# Side-chain changes in a minibinder against a bacterial cupin type-2 domain-containing protein

The target was a bacterial cupin type-2 domain-containing protein.

Target sequence: MSDSPTKHDRSATTGPVGDDREVDVEIVRGRAPEGTPTQVRSDTFTGTVYGDPVLPATDGTTIGSVTFTPGARTYWHSHTAGQLLVVTAGLGWVCTKGSTPEVVRAGDLIWVPPGEEHWHGGTADTIMTHLAVSLGPTNWADEVAQHDYLSREDT

Starting binder sequence: MSPEERANEAAKARLARIAIVLAKRSPADDPTAQAVLRAVIRLNMVKLLPPEERREFLRLYREYLGDER

In silico complex, binder last:
Amino acid sequence: MSDSPTKHDRSATTGPVGDDREVDVEIVRGRAPEGTPTQVRSDTFTGTVYGDPVLPATDGTTIGSVTFTPGARTYWHSHTAGQLLVVTAGLGWVCTKGSTPEVVRAGDLIWVPPGEEHWHGGTADTIMTHLAVSLGPTNWADEVAQHDYLSREDT
Amino acid sequence: MSPEERANEAAKARLARIAIVLAKRSPADDPTAQAVLRAVIRLNMVKLLPPEERREFLRLYREYLGDER
């Protein structure tokens, strides 16, 4: 190979690694929301929660990606026309009013019927990320108290 | 069928229509559109669409996900 190693290349990203051409990180772009930073969600959430909008409100439907830090969760709530959760990363809990929290993990789909009051979030020790497809108006209820949030540990 | 079951089926049909809208606005390799299309199939929602919309959904599903189902 006649290439001189990096002497004339003042980029910090190049170096004499393997063959005479550097293989750089390749980014193949998909669709992403234009110019929308990650949002901190606080009004109806406990703990630190981040949201990335995907579809702004369109005919009463929103789609967003929501990431819960450990201990973080939604308030109790329902959607008049239901909600789909698609867990994309981590380990979390989903709880229907009157029940104890159930574990959900990446790959799980959760369909919440219209009007069903519930909450969802990360576990006490893990993050969880899911898509939320929310149909119709949201009816927010009370914050999920710590003892209700941890009630799975009593089972 | 109870009113609750009817409302639930209507909500699922609405979600399936949203999947069509999202897919049409997204590149075929968009992970979010693919995830929602898969959810509609796995939750057996396609049968709740009128025939014309069902055909459109299945066309988009094959375009975005091939024969994945």

All structures, and whether each change strengthened, weakened or preserved binding, were computed rather than measured.

## Asn8→Leu

In predicted binding, the Asn8→Leu mutant was severely impaired relative to the template, the best design so far and initially the starting binder. Asn8, in the binder's first helix, had hydrogen-bonded to target Trp111 and rested against target Pro114. Leucine's side chain cannot form that bond, which may explain why the mutant could not be placed reliably on the target.

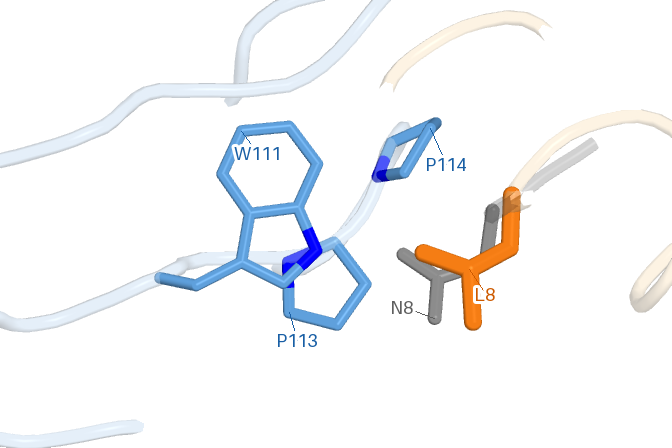
Asn8→Leu beside target Trp111, Pro113 and Pro114, with the old side chain gray, the new one orange and target residues blue. The close-ups each come from a single predicted structure, whose polar contacts are dashed; a bond that most other predictions lack is treated as absent in the text.

## Lys12→Phe

Lys12→Phe was classed as strongly affinity-reducing in the predictions. Both lysine and phenylalanine at this first-helix position lay against target Trp111. Binder Arg14, Leu15 and Ile18 gained contacts, but binder Asn8 and Ala11 lost target Pro114, and binder Ala39 lost target Leu84. The rigid ring may have shifted how the helix sat.

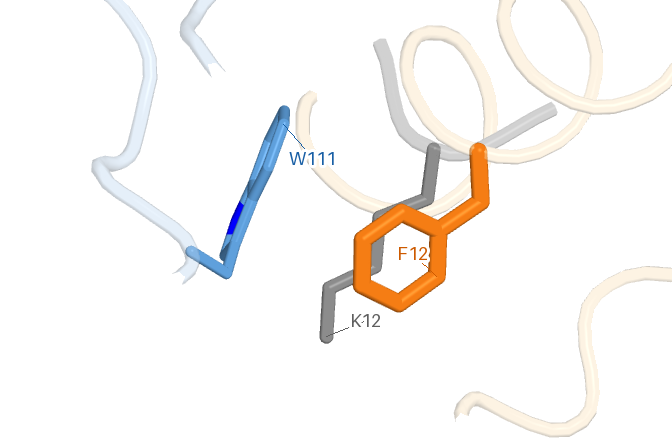
Lys12→Phe beside target Trp111.

## Arg14→Asp

For the Arg14→Asp mutant, computed binding strength shrank sharply. Arg14 had reached from the first helix to hydrogen-bond with the backbone of target Asp59, whereas aspartate made no lasting contact. It was probably too short, and its negative charge may have been unwelcome near an acidic residue.

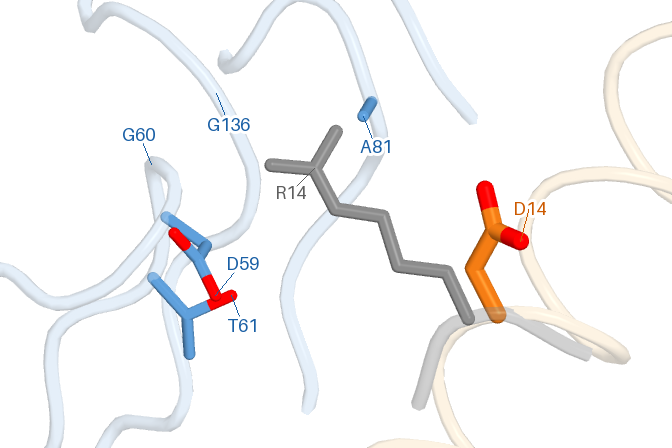
Arg14→Asp with target Asp59, Gly60, Thr61, Ala81 and Gly136.

## Ala39→Arg

With Ala39→Arg, the binder's engagement with the target was expected to be greatly impaired. Ala39, in the second helix, had nestled against target Leu84 and Leu109. The mutant gave no dependable bound arrangement, suggesting that this hydrophobic patch could not accommodate a long, charged side chain.

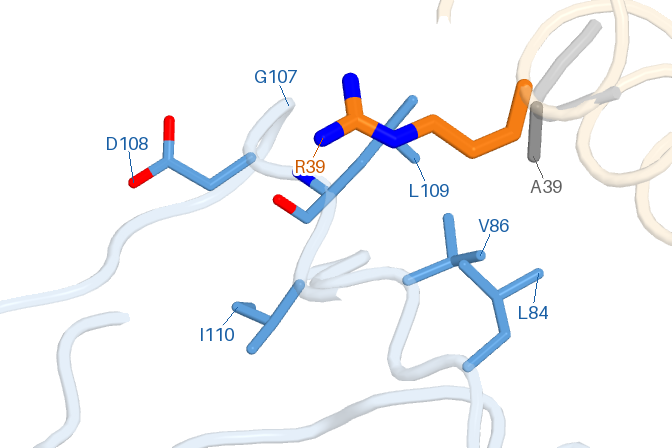
Ala39→Arg laid onto the template's pose, near target Leu84, Val86 and Leu109.

## Leu22→Gly

As for Leu22→Gly, the binder was predicted to end up binding worse. Leu22, in the first helix, had touched target Ile63, while glycine held no steady contact. Binder Pro27 also lost target Arg31. Removing the side chain presumably sacrificed hydrophobic packing and may have loosened the helix.

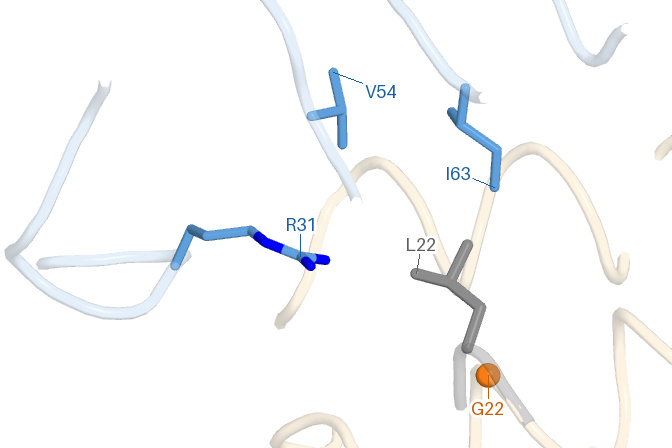
Leu22→Gly with target Arg31, Val54 and Ile63.

## Arg42→Leu

In modelled binding, the Arg42→Leu mutant was heavily impaired. Arg42, in the second helix, had hydrogen-bonded to the backbone of target Gly107 and lain along target Leu109. The mutant's position on the target was uncertain, but leucine's inability to supply that bond was a plausible cause.

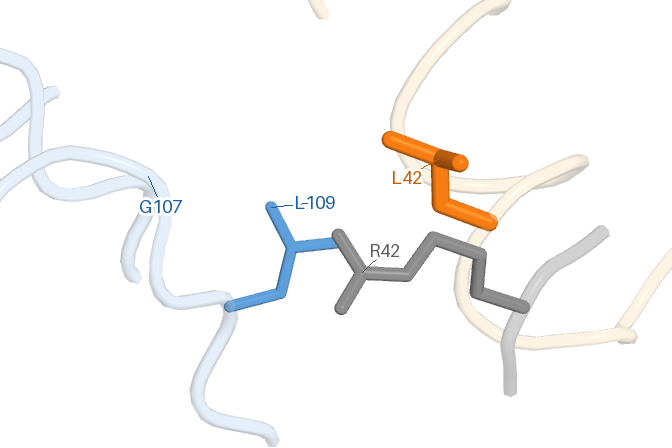
Arg42→Leu beside target Gly107 and Leu109.

## Lys12→Asp

The prediction for Lys12→Asp was a large loss of affinity. Binder Lys12 had leaned on target Trp111, and no trustworthy complex emerged with aspartate. Together with the phenylalanine result, this suggested that the indole ring favored a long, flexible, positively charged neighbor.

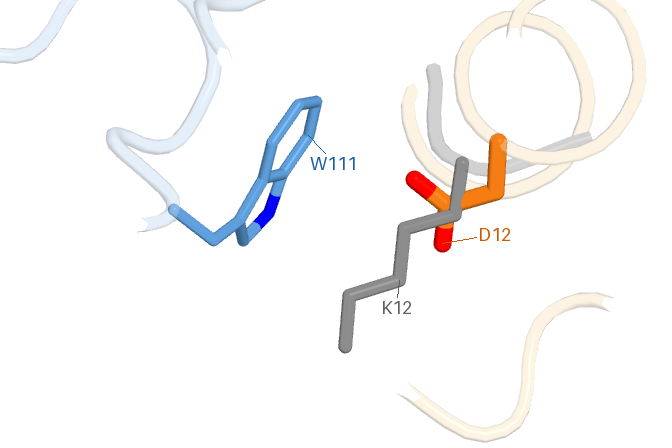
Lys12→Asp beside target Trp111.

## Asn8→Phe

For the Asn8→Phe mutant, predicted binding strength fell steeply. No reliable placement was found, so its contacts could not be compared with those of binder Asn8 at target Trp111 and Pro114. Like leucine, phenylalanine adds bulk while removing the hydrogen-bonding amide, and either effect could have been responsible.

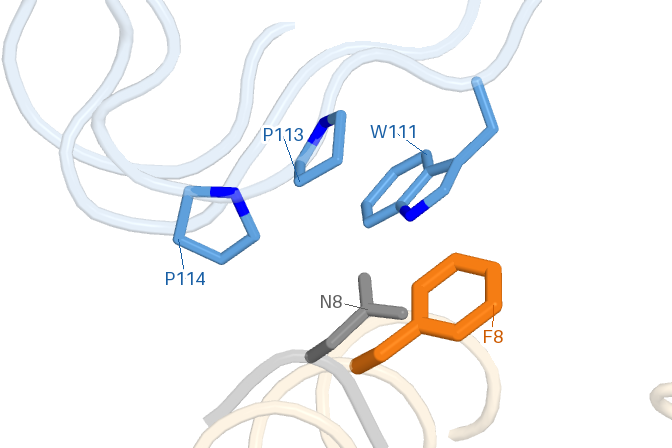
Asn8→Phe with target Trp111, Pro113 and Pro114.

## Ala11→Met

Once the binder took on Ala11→Met, its engagement was expected to be much weaker. Ala11, in the first helix, had fitted among target Ala81, Trp111 and Pro114, of which methionine kept only Ala81. The space apparently suited a methyl group better than a long side chain.

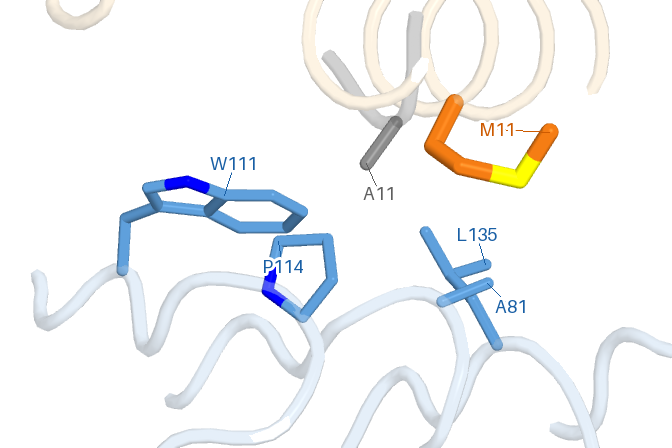
Ala11→Met with target Ala81, Trp111, Pro114 and Leu135.

## Asn8→Tyr

As for Asn8→Tyr, the binder was computed to bind far worse. Unlike leucine and phenylalanine, tyrosine could in principle replace asparagine's hydrogen bond to target Trp111, yet the mutant had no well-defined binding mode. A polar group at the end of a large ring seemed a poor substitute for the compact amide.

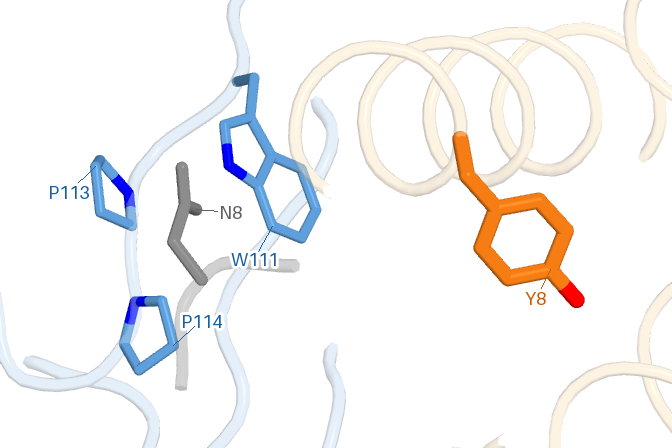
Asn8→Tyr laid onto the template's pose, near target Trp111, Pro113 and Pro114.

## Ala39→Met

In terms of predicted binding, the Ala39→Met mutant was badly impaired. Methionine is chemically compatible with target Leu84 and Leu109, which alanine had touched, but the complex could not be modelled with confidence. Since arginine had also fared poorly, size was a likelier obstacle than charge alone.

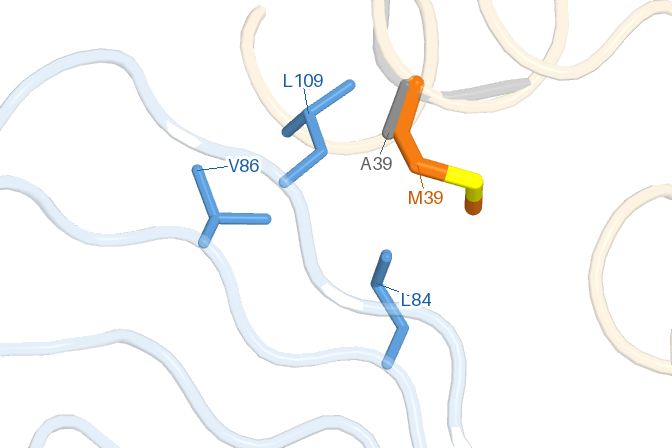
Ala39→Met laid onto the template's pose, near target Leu84, Val86 and Leu109.

## Ala7→Tyr

Ala7→Tyr was computed to be strongly affinity-reducing, leaving the starting binder as the template. Ala7, in the first helix, had only grazed target Pro114, and the mutant's placement was unresolved. The contacts did not explain so large a loss.

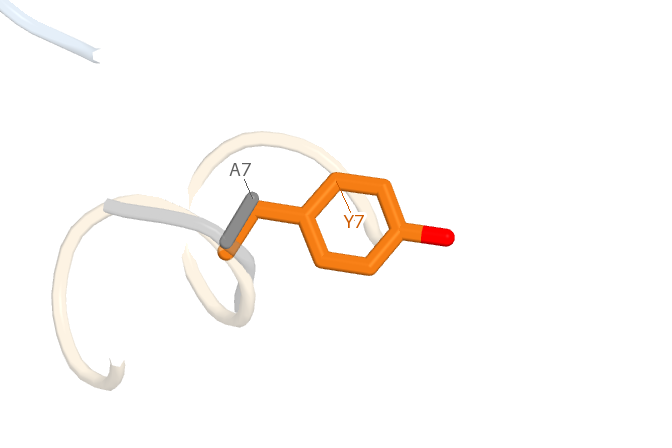
Ala7→Tyr, with no target residue close enough to be drawn.

## Asp29→Ser

For the Asp29→Ser mutant, predicted binding strength grew, and it became the template. Asp29, in the loop between the binder's first and second helices, had made no persistent target contact. Serine sat against target Gly30 and hydrogen-bonded to its backbone. Binder Asp30 also gained a main-chain hydrogen bond with that glycine, while binder Pro27 lost target Arg31. A small, neutral hydroxyl side chain probably let the binder and target loops approach more closely.

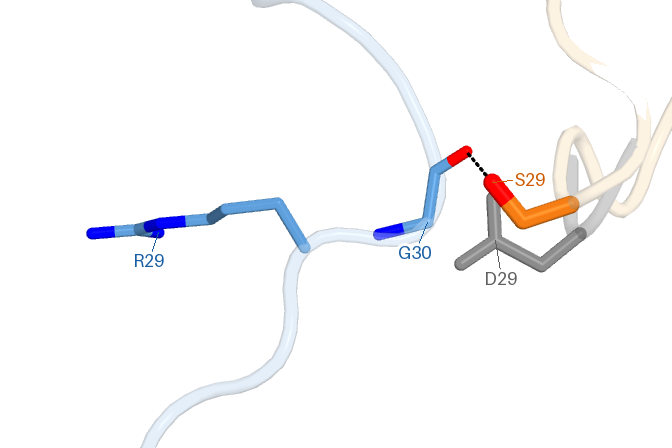
Binder Asp29→Ser beside target Arg29 and Gly30.

## Arg42→Asn

With Arg42→Asn added to the new template, engagement was expected to be impaired. Asparagine still touched target Leu109 but lost the hydrogen bond to the backbone of target Gly107. A contact gained between binder Leu22 and target Ile63 did not compensate. As with leucine, the replacement seemed to lack arginine's combination of reach and hydrogen-bond donors.

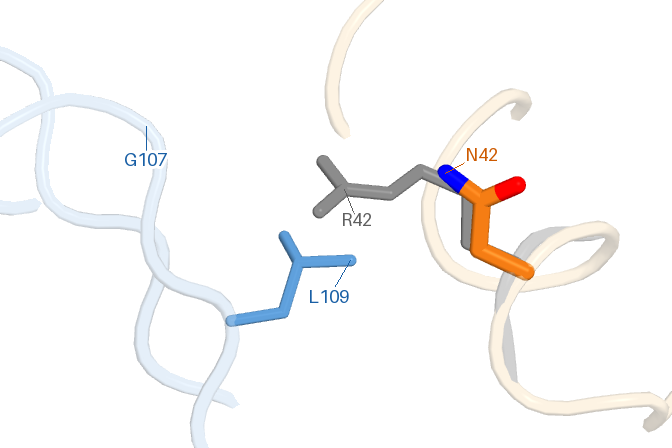
Arg42→Asn beside target Gly107 and Leu109.

## Asn8→Tyr, repeated

As for Asn8→Tyr on the Ser29 template, the binder again ended up far weaker in the predictions. This time tyrosine hydrogen-bonded to target Trp111 and lay against it and Pro113, rather than Pro114. Binder Ser29 and Asp30 lost their hydrogen bonds to target Gly30, with Ser29 bonding to the backbone of target Arg29 instead. Binder Ile18 gained target Thr58, and binder Ala39 lost target Leu84. Keeping a bond to Trp111 was thus insufficient, perhaps because the ring displaced the binder.

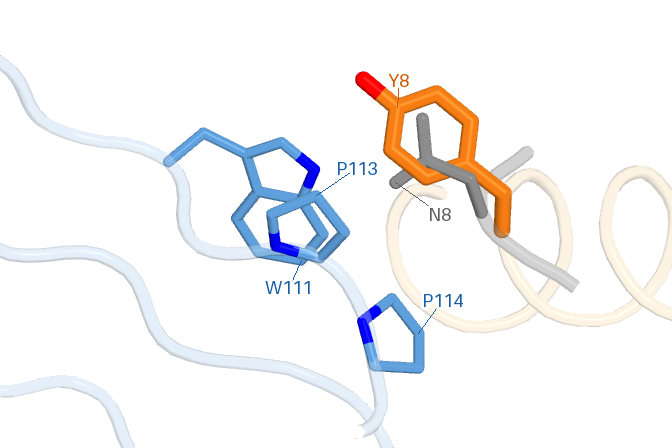
Asn8→Tyr with target Trp111, Pro113 and Pro114.

## Thr32→Tyr

In modelled binding, the Thr32→Tyr mutant was improved, and the change was carried forward alongside Ser29. In the template, Thr32, near the start of the second helix, had hydrogen-bonded to target Arg31 and touched target Val54 and Leu131. Tyrosine gave up the bond but rested against these same residues and target Ser65. Binder Leu15 gained target Leu135 and binder Ile18 gained target Leu55 and Thr58, although binder Ala39 lost target Leu84. The broad ring probably covered this strand surface more fully.

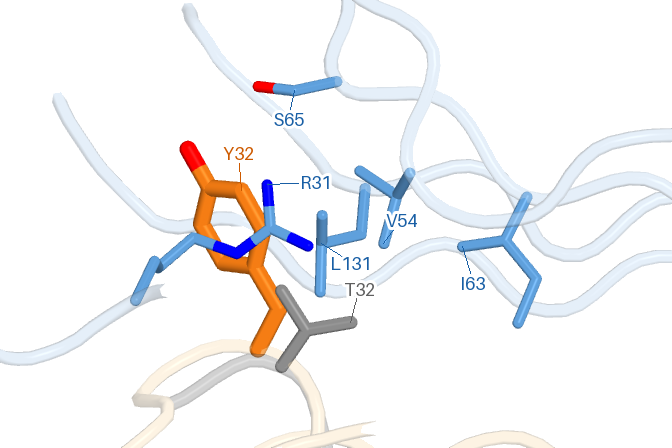
Thr32→Tyr with target Arg31, Val54, Ile63, Ser65 and Leu131.

## Leu43→Met

Leu43→Met was predicted to be roughly affinity-neutral and was not retained. Leu43, in the second helix, had touched target Leu109. Methionine kept that contact and also reached target Trp111, but binder Met45 lost its own contact with that tryptophan. The gain and loss may have cancelled.

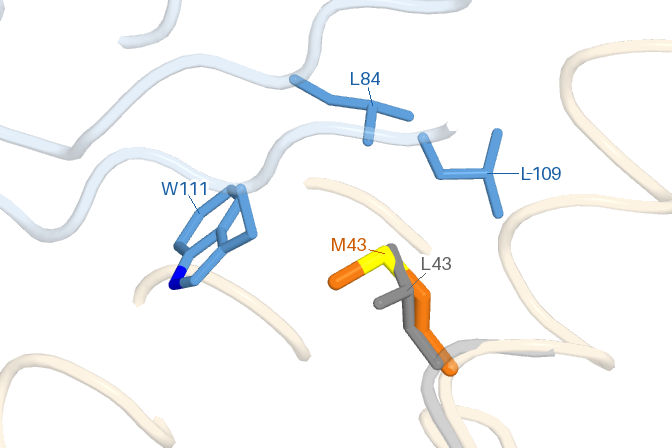
Leu43→Met with target Leu84, Leu109 and Trp111.

## Final design and target preferences

The best design carried Asp29→Ser + Thr32→Tyr. It was predicted to bind far better than the starting binder, with a confidently modelled interface.

Final binder sequence: MSPEERANEAAKARLARIAIVLAKRSPASDPYAQAVLRAVIRLNMVKLLPPEERREFLRLYREYLGDER

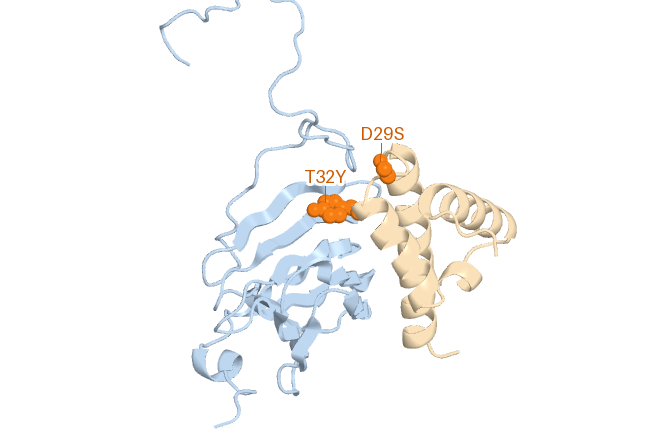
The final complex, with the target pale blue, the binder pale orange and the side chains from Asp29→Ser + Thr32→Tyr as orange spheres.

The predictions favored a close fit around target Trp111, with a compact amide at binder position 8, alanine at 11 and lysine at 12. Hydrophobic binder residues Leu15, Ile18 and Leu22 covered the target's strands, although only Leu22 was varied. Near target Leu109, binder position 39 did best as alanine, while 43 accepted leucine or methionine. Arginines at binder positions 14 and 42 supplied long-reaching hydrogen bonds to the backbones of target Asp59 and Gly107, respectively. The gains came from a small, neutral hydrogen-bonding residue at binder position 29, beside target Gly30, and an aromatic ring at 32, over target Val54 and Leu131.

In the binder, the predictions disfavored larger side chains at positions 7, 8, 11 and 39, aspartate at 12 or 14, phenylalanine at 12, glycine at 22 and shorter side chains at 42.